# Side-chain swaps in a minibinder against a Bacillaceae PH domain-containing protein

The starting design was a 63-residue, three-helix minibinder set against a PH domain-containing protein from Bacillaceae. Every structure and outcome here was computed, and none was measured.

Target sequence: MINTIEETIKLAGWGRRKAMRKQIELFEKDLLDDEKLLGVATSKPNPIEQLYITNKRIIAHKIEGVFQNNKVEIPLPSISSVNTNVKGLSVEIVIVTSNNTASVEKIPLHVAQEIKKLLDSLILKNQAN

Starting design: SDDDFITEEEADELIEIMENNADYKAFNKVMKKVAKRGKKKGKSDEDILDLALQFKPIAYLAQ

Predicted starting complex, target first:
Amino acid sequence: MINTIEETIKLAGWGRRKAMRKQIELFEKDLLDDEKLLGVATSKPNPIEQLYITNKRIIAHKIEGVFQNNKVEIPLPSISSVNTNVKGLSVEIVIVTSNNTASVEKIPLHVAQEIKKLLDSLILKNQAN
Amino acid sequence: SDDDFITEEEADELIEIMENNADYKAFNKVMKKVAKRGKKKGKSDEDILDLALQFKPIAYLAQ
């Protein structure tokens, strides 16, 4: 089992590692007092699709250009299922809600496997309530 | 894995610029130096753009 937060930072590379670590730091500063960051995944080779998972929600960021980002927040109770689609050496993670679908692409397989395990566990925990 | 065409000081500077209202004029000035070094080391325009894009989410997250 790997720590996806540290693995995602490692995969970013030396100079990009500082930028990735800062992004995670800023994300954590905005969390609620009882909220914790549990997992991170980013696309490769260009980490323009980013997934942050907390004990309360999922946040997907898609970087579309120098001046444009899209952010989608999905509370854990809203998630119906999480599917993975293997495309060669990379994985698309698809998050299905009652109203829509969100996805991130080109996630390294070893990270995607851990993210899937994490999300499945969180979804089951929330459904038991 | 190794992206040694940006220095730690340059990365820190880019992070600070993006965190403090994303002054893109200042950002581009630093990136001009980084790009010049990257080209000397054989990095493509795509590699250089991809590096710059790594700093973009900082401005968004700092808001």

Helix 3 supplied most of the interface. Binder Leu51 and Gln54 lay against target Arg16, while binder Phe55, Pro57, Ile58 and Leu61 followed the target helix from Ala19 to Leu26. Binder Tyr60 reached the neighbouring strands. On helix 1, binder Asp12 and Glu19 formed salt bridges with target Lys18 and Lys22, and binder Ile15 rested against both lysines.

Each variant was made from the best design so far, called the template.

## S1Y, D50L and Y60Q

With S1Y, D50L and Y60Q applied, predicted binding was maintained. Binder Leu50 still touched target Asn46 but could not keep the aspartate's hydrogen bond. Binder Gln60 traded ring packing on target His61, Asn69 and Lys71 for a hydrogen bond to Asn69, and position 1 stayed peripheral. New hydrogen bonds from binder Lys56 to the backbone of target Gly65 and Val66 may have offset the losses. The template stayed.

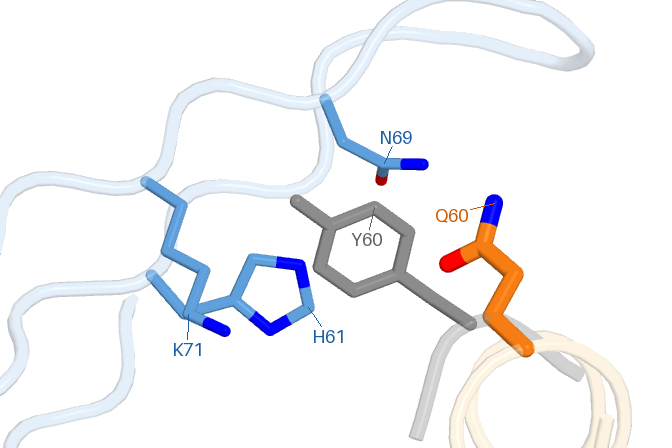
Y60Q, with the old side chain in gray, the new one in orange, and target His61, Asn69 and Lys71 in blue. Here and below, any dashes link polar atoms that lie close in one sampled model; the text goes by what most predictions agree on, which may be fewer bonds.

## F5Y, F55Y and L61F

The prediction for F5Y, F55Y and L61F was a gain in affinity. Binder Phe61 kept leucine's contacts with target Gln23 and Leu26 and also reached Phe27, Tyr52 and His61, an aromatic patch well suited to another ring. Binder Tyr55 stayed on target Ala19 and added a hydrogen bond to the Gly15 backbone, while binder Tyr5 only grazed target Arg16. Filling the patch plausibly helped, though no swap was tested alone. This variant became the template.

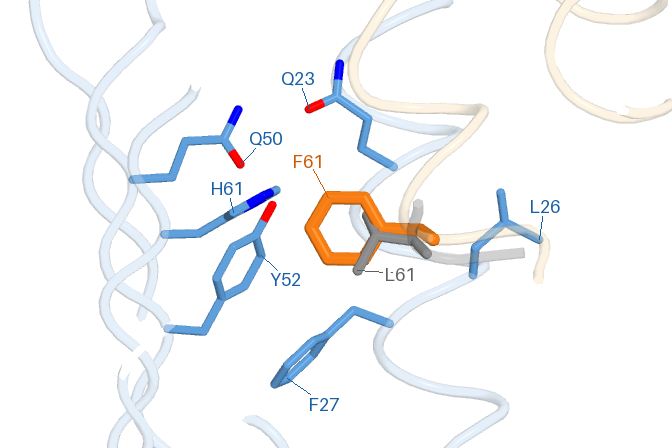
L61F among target Gln23, Leu26, Phe27, Tyr52 and His61.

## L51F

The binder with L51F underperformed the template in predicted binding. Binder Leu51 had rested on target Arg16, and the variant had no reliable placement. This particular template may have accommodated the ring poorly, and the swap was dropped.

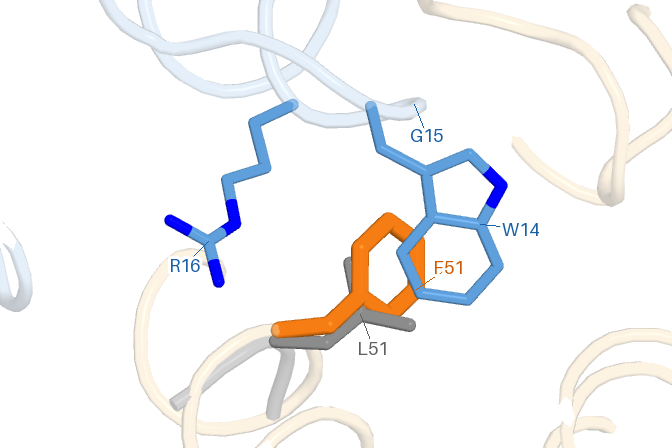
L51F beside target Trp14, Gly15 and Arg16.

## Y5W, L51D and L53K

In the Y5W, L51D and L53K variant, the modelled hold on the target was much weaker, and no dependable arrangement emerged. Binder Tyr5 and Leu53 had scarcely met the target, but Leu51 had lain along target Arg16. Aspartate complements arginine's charge yet offers little nonpolar surface, one possible cost among these three swaps. None was kept.

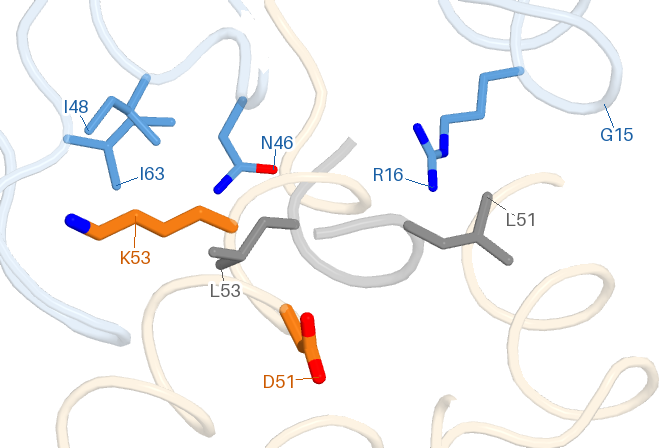
L53K and L51D near target Arg16, Asn46, Ile48 and Ile63.

## D2V

The D2V variant was expected to bind on par with the template. Aspartate and valine alike only brushed target Trp14 from the binder's opening loop, suggesting that little depended on this side chain. The template was retained.

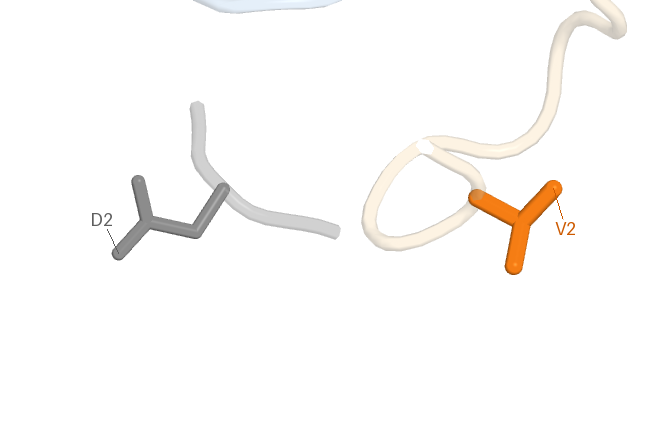
D2V, with the old binder laid onto the new pose and no target residue close enough to draw.

## Y55V

With Y55V applied, predicted binding was sharply reduced. Binder Tyr55 had covered target Ala19 and bonded to the Gly15 backbone, whereas the variant could not be placed with confidence. Valine is short, branched close to the backbone and less comfortable in helices, so it probably could not replace the ring. Tyr55 stayed.

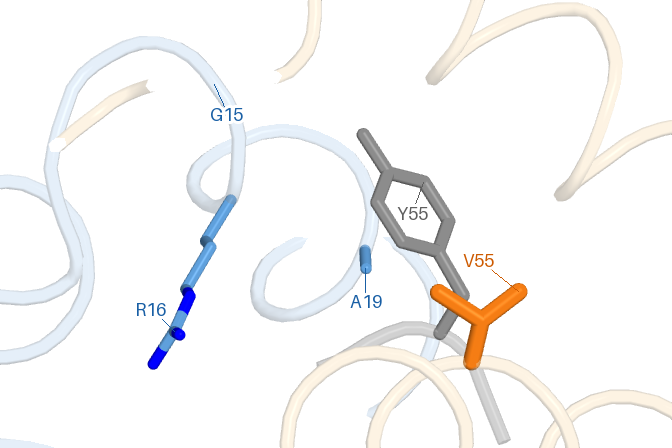
Y55V beside target Gly15, Arg16 and Ala19.

## I6L, Q54G and Y55F

For I6L, Q54G and Y55F, the prediction was no real difference in affinity. Binder Leu6 still met target Gly15, while Gly54 gave up packing on target Arg16 and Pro47. Binder Phe55 lost the hydrogen bond but stayed on target Ala19. Set beside Y55V, this suggested that the ring mattered more than its hydroxyl, although new contacts elsewhere may have compensated. The template did not change.

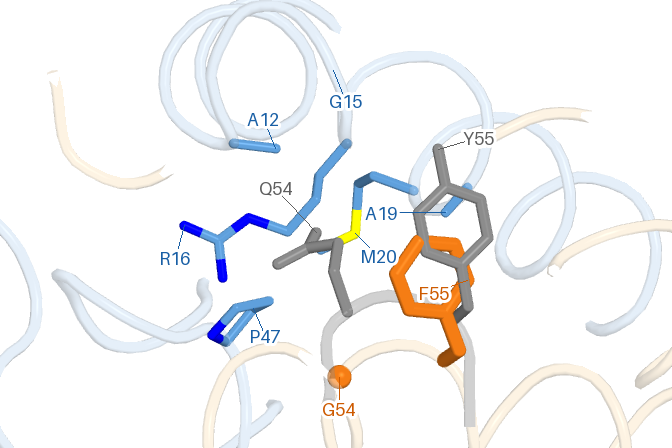
Q54G and Y55F near target Gly15, Arg16, Ala19 and Pro47.

## D50Q

The binder with D50Q fell far below the template in computed binding and found no convincing position. Binder Asp50 had only skimmed target Arg16, Pro45 and Asn46, and leucine had been tolerated there in the first variant. The contacts did not explain this loss, and Asp50 stayed.

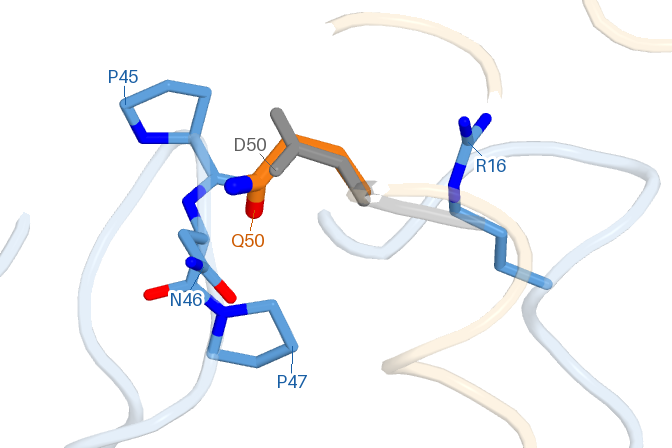
D50Q laid onto the earlier pose, near target Arg16, Pro45, Asn46 and Pro47.

## Y5R

In the Y5R variant, the predicted hold was weaker and the placement uncertain. Binder Tyr5 had sat just within reach of target Arg16, so a second arginine may have introduced charge repulsion. The swap was discarded.

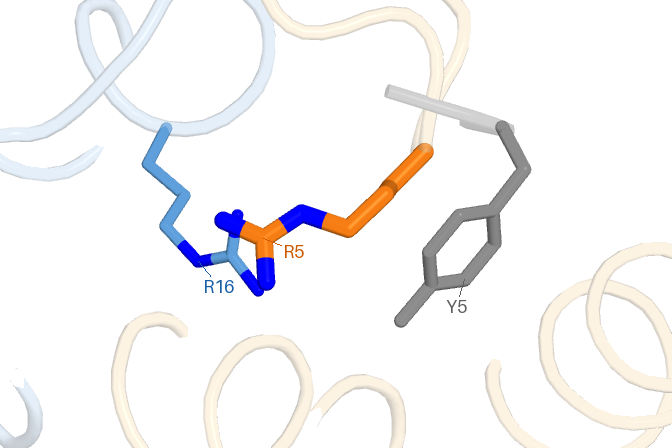
Y5R laid onto the earlier pose, beside target Arg16.

## D50L, Q54S and I58P

The D50L, Q54S and I58P variant was expected to bind far more weakly, and it gave no trustworthy complex. Binder Ile58 had nestled against target Ala19, Lys22 and Gln23. Proline lacks the backbone hydrogen that a helix needs and may have distorted helix 3, though the other swaps, near target Arg16, could also have contributed. The template stood.

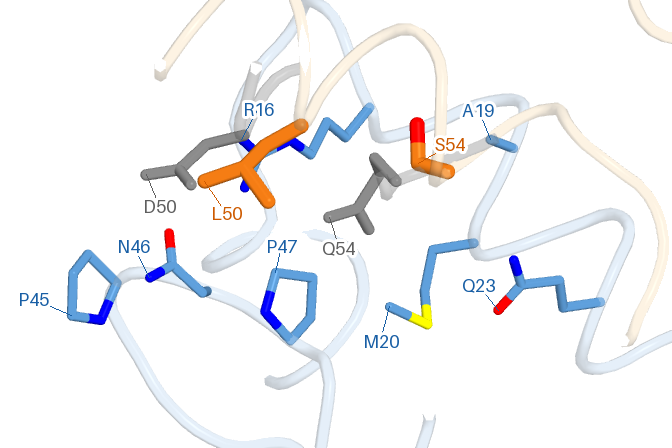
Q54S and D50L near target Arg16, Gln23, Asn46 and Pro47.

## Y24D, L51Q and Y60S

With Y24D, L51Q and Y60S applied, modelled binding was greatly reduced, with no clear docking position. Binder Tyr24 had touched target Val66, Leu51 had met target Arg16, and Tyr60 had lain on target His61 and Asn69 while bonding to nearby backbone. The smaller or more polar replacements probably weakened packing in several places. None was carried forward.

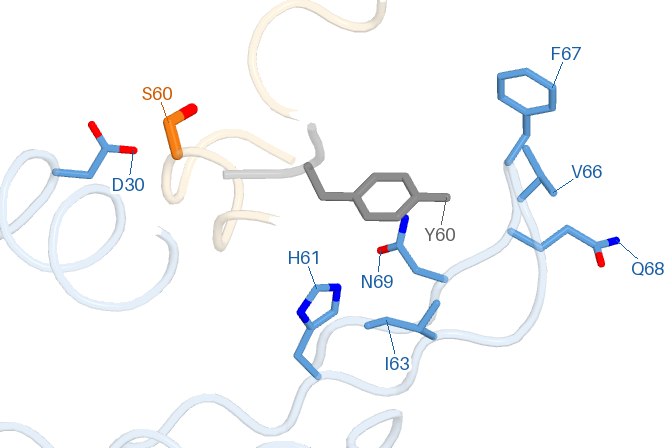
Y60S laid onto the earlier pose, near target His61, Ile63, Val66 and Asn69.

## P57A

The prediction for P57A was a large gain in affinity. Binder Pro57 had contacted target Gln23 and Ile63, and alanine kept only Ile63, so added contact at this position was not the explanation. More likely, removing a proline let helix 3 adopt a more favourable shape and seat its other side chains. This variant became the template.

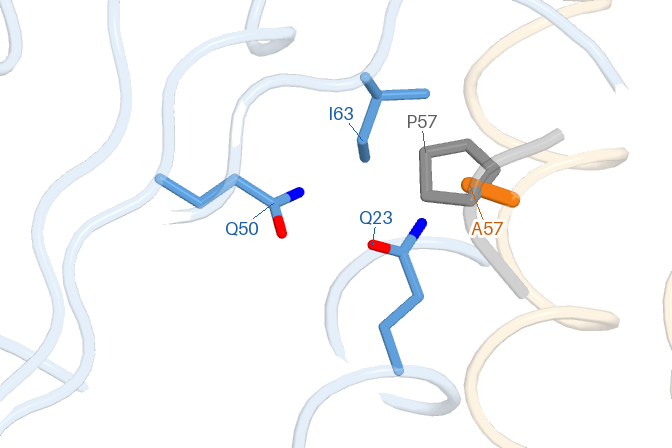
P57A beside target Gln23, Gln50 and Ile63.

## I15K, E19D and L51V

The binder with I15K, E19D and L51V was predicted to trail the template badly, and its position was unresolved. Lys15 put a positive charge where binder Ile15 had met target Lys18 and Lys22. Asp19 shortened the acid that had paired with target Lys22, and Val51 offered target Arg16 less surface. Repulsion and lost reach were both plausible, and the swaps were dropped.

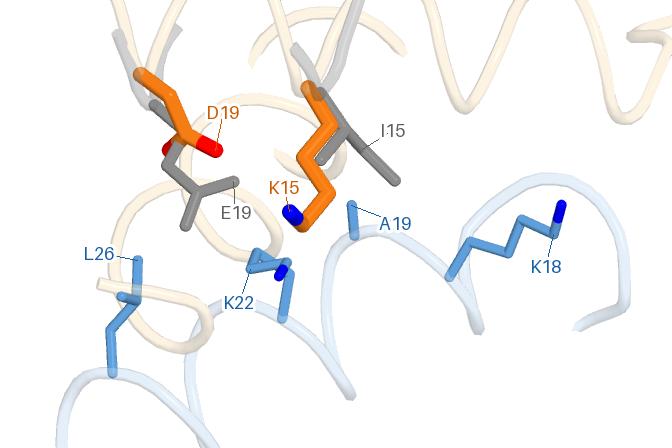
I15K and E19D laid onto the earlier pose, near target Lys18, Ala19, Lys22 and Leu26.

## E8Q, I15D and L51Y

In the E8Q, I15D and L51Y variant, the computed hold was far weaker, without a reliable complex. Gln8 could not preserve binder Glu8's salt bridge to target Lys18, and Tyr51 added bulk beside target Arg16. Binder Asp15 matched the target lysines in charge but probably sacrificed isoleucine's packing along their carbon chains. The template remained.

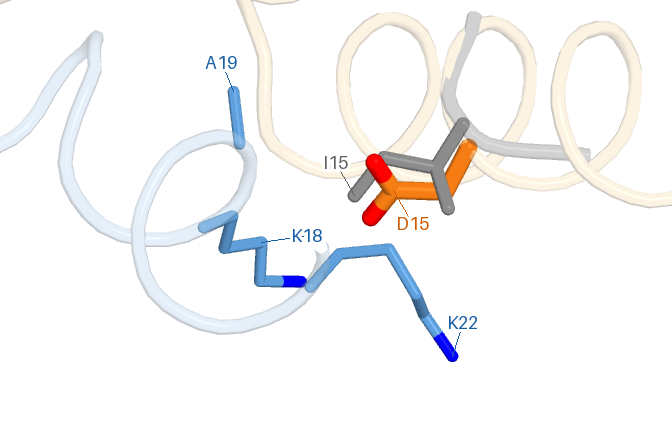
I15D laid onto the earlier pose, beside target Lys18, Ala19 and Lys22.

## D47E, L51F and Q54A

The D47E, L51F and Q54A variant was expected to bind more strongly. Binder Phe51 covered target Gly15 as well as Arg16. Binder Ala54 shed contacts with target Ala19 and Pro47 but kept Arg16 and its own backbone's hydrogen bond to Gln23. Binder Glu47 lost the aspartate's salt bridge and backbone hydrogen bond to target Arg16.

L51F alone had lowered predicted binding, so context evidently mattered. The smaller residue at 54, a helical turn away, may have made room for the ring, but D47E or the earlier P57A could also have been responsible. All three swaps entered the template.

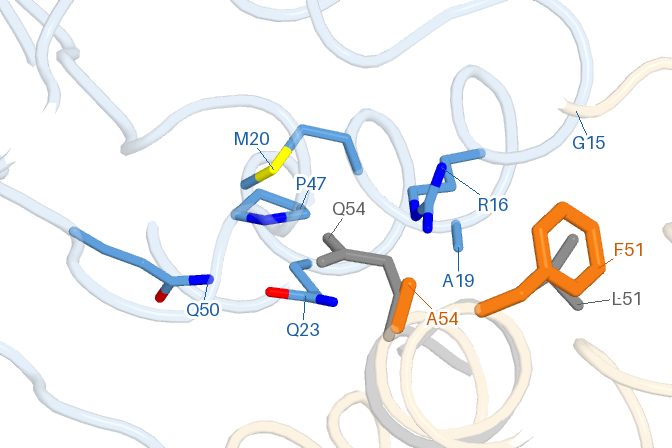
Q54A and L51F near target Gly15, Arg16, Ala19, Gln23 and Pro47.

## I15N, E19M and F51M

With I15N, E19M and F51M applied, predicted binding fell steeply and no placement was convincing. Binder Asn15 brought less nonpolar surface to target Lys18 and Lys22, Met19 could form no salt bridge, and Met51 removed the ring from target Gly15 and Arg16. Any of these might have mattered, and none was kept.

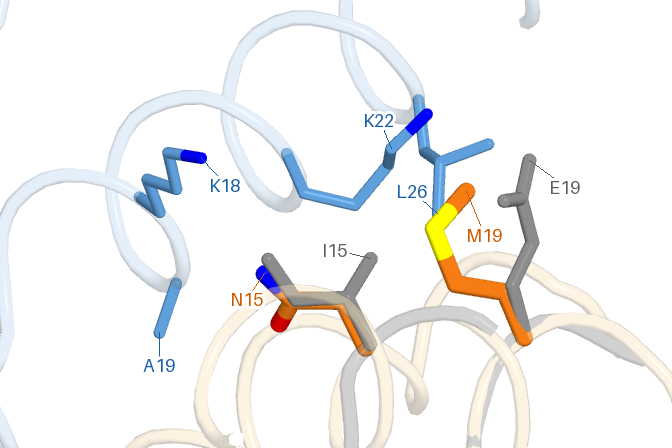
I15N and E19M laid onto the earlier pose, near target Lys18, Ala19, Lys22 and Leu26.

## I6L, F51L and Y60V

For I6L, F51L and Y60V, the prediction was a large loss of affinity. Binder Tyr60 had lain against target His61, Ile63 and Asn69 and hydrogen-bonded to the backbone from Gly65 to Gln68. Valine retained only His61. Binder Leu51 kept the ring's partners, and position 6 shifted from target Gly15 to Trp14.

Losing tyrosine seemed the likeliest cause, though it was not isolated. Glutamine had been tolerated at 60 in the starting design, where tyrosine lacked those backbone bonds. The template was unchanged.

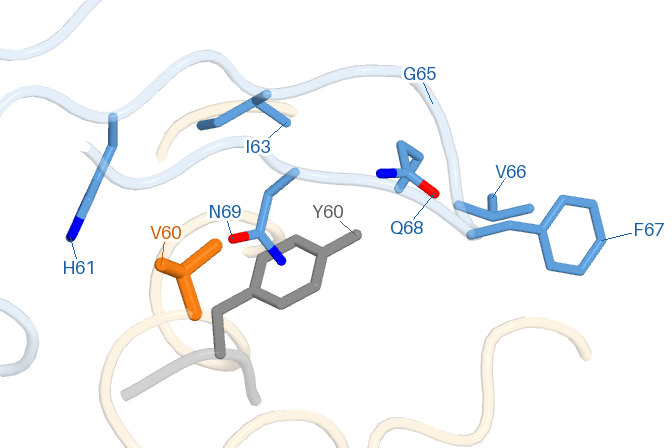
Y60V beside target His61, Ile63 and the stretch from Gly65 to Asn69.

## E8R

The binder with E8R underperformed the template in modelled binding. Binder Arg8 still lay on target Trp14 but lost the salt bridge to Lys18, suggesting that negative charge was useful here. Glu8 stayed.

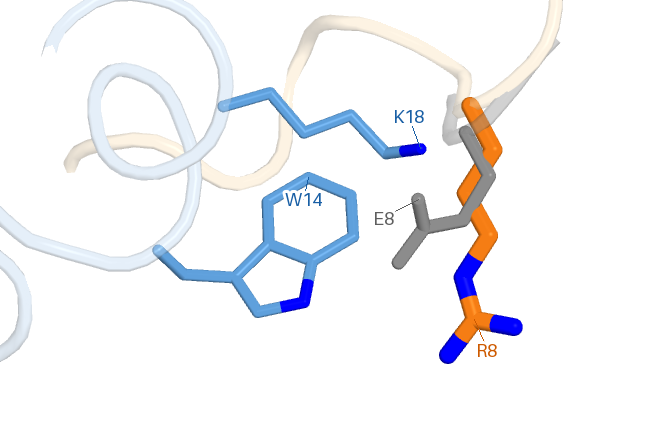
E8R beside target Trp14 and Lys18.

## What this target wants from a binder

The best design carried F5Y, D47E, L51F, Q54A, F55Y, P57A and L61F. It had a confidently modelled interface and was predicted to bind far better than the start.

Final design: SDDDYITEEEADELIEIMENNADYKAFNKVMKKVAKRGKKKGKSDEEILDFALAYKAIAYFAQ

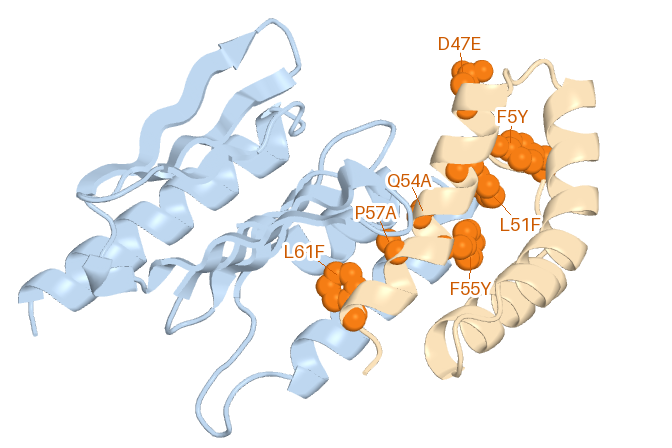
The final complex, with the target in pale blue, the binder in pale orange and side chains that differ from the start as orange spheres.

The predictions favoured aromatic side chains along binder helix 3: Phe61 in the patch around target Phe27 and Tyr52, Tyr60 against the target's strands and loop backbone, and tyrosine or phenylalanine at 55 over target Ala19. They preferred alanine to proline at binder position 57, beside the nonpolar Ile58. Binder position 51 suited a hydrophobic group against target Arg16, either leucine or, alongside Glu47, Ala54 and Ala57, phenylalanine.

On helix 1, the favoured arrangement was nonpolar Ile15 with acids at 8, 12 and 19, matching both the carbon chains and the charged tips of target Lys18 and Lys22. The predictions argued against positive charge facing this basic surface, proline in helix 3, small residues at binder positions 55 and 60, and polar ones at 15 and 51, although several of these warnings rested on swaps made together.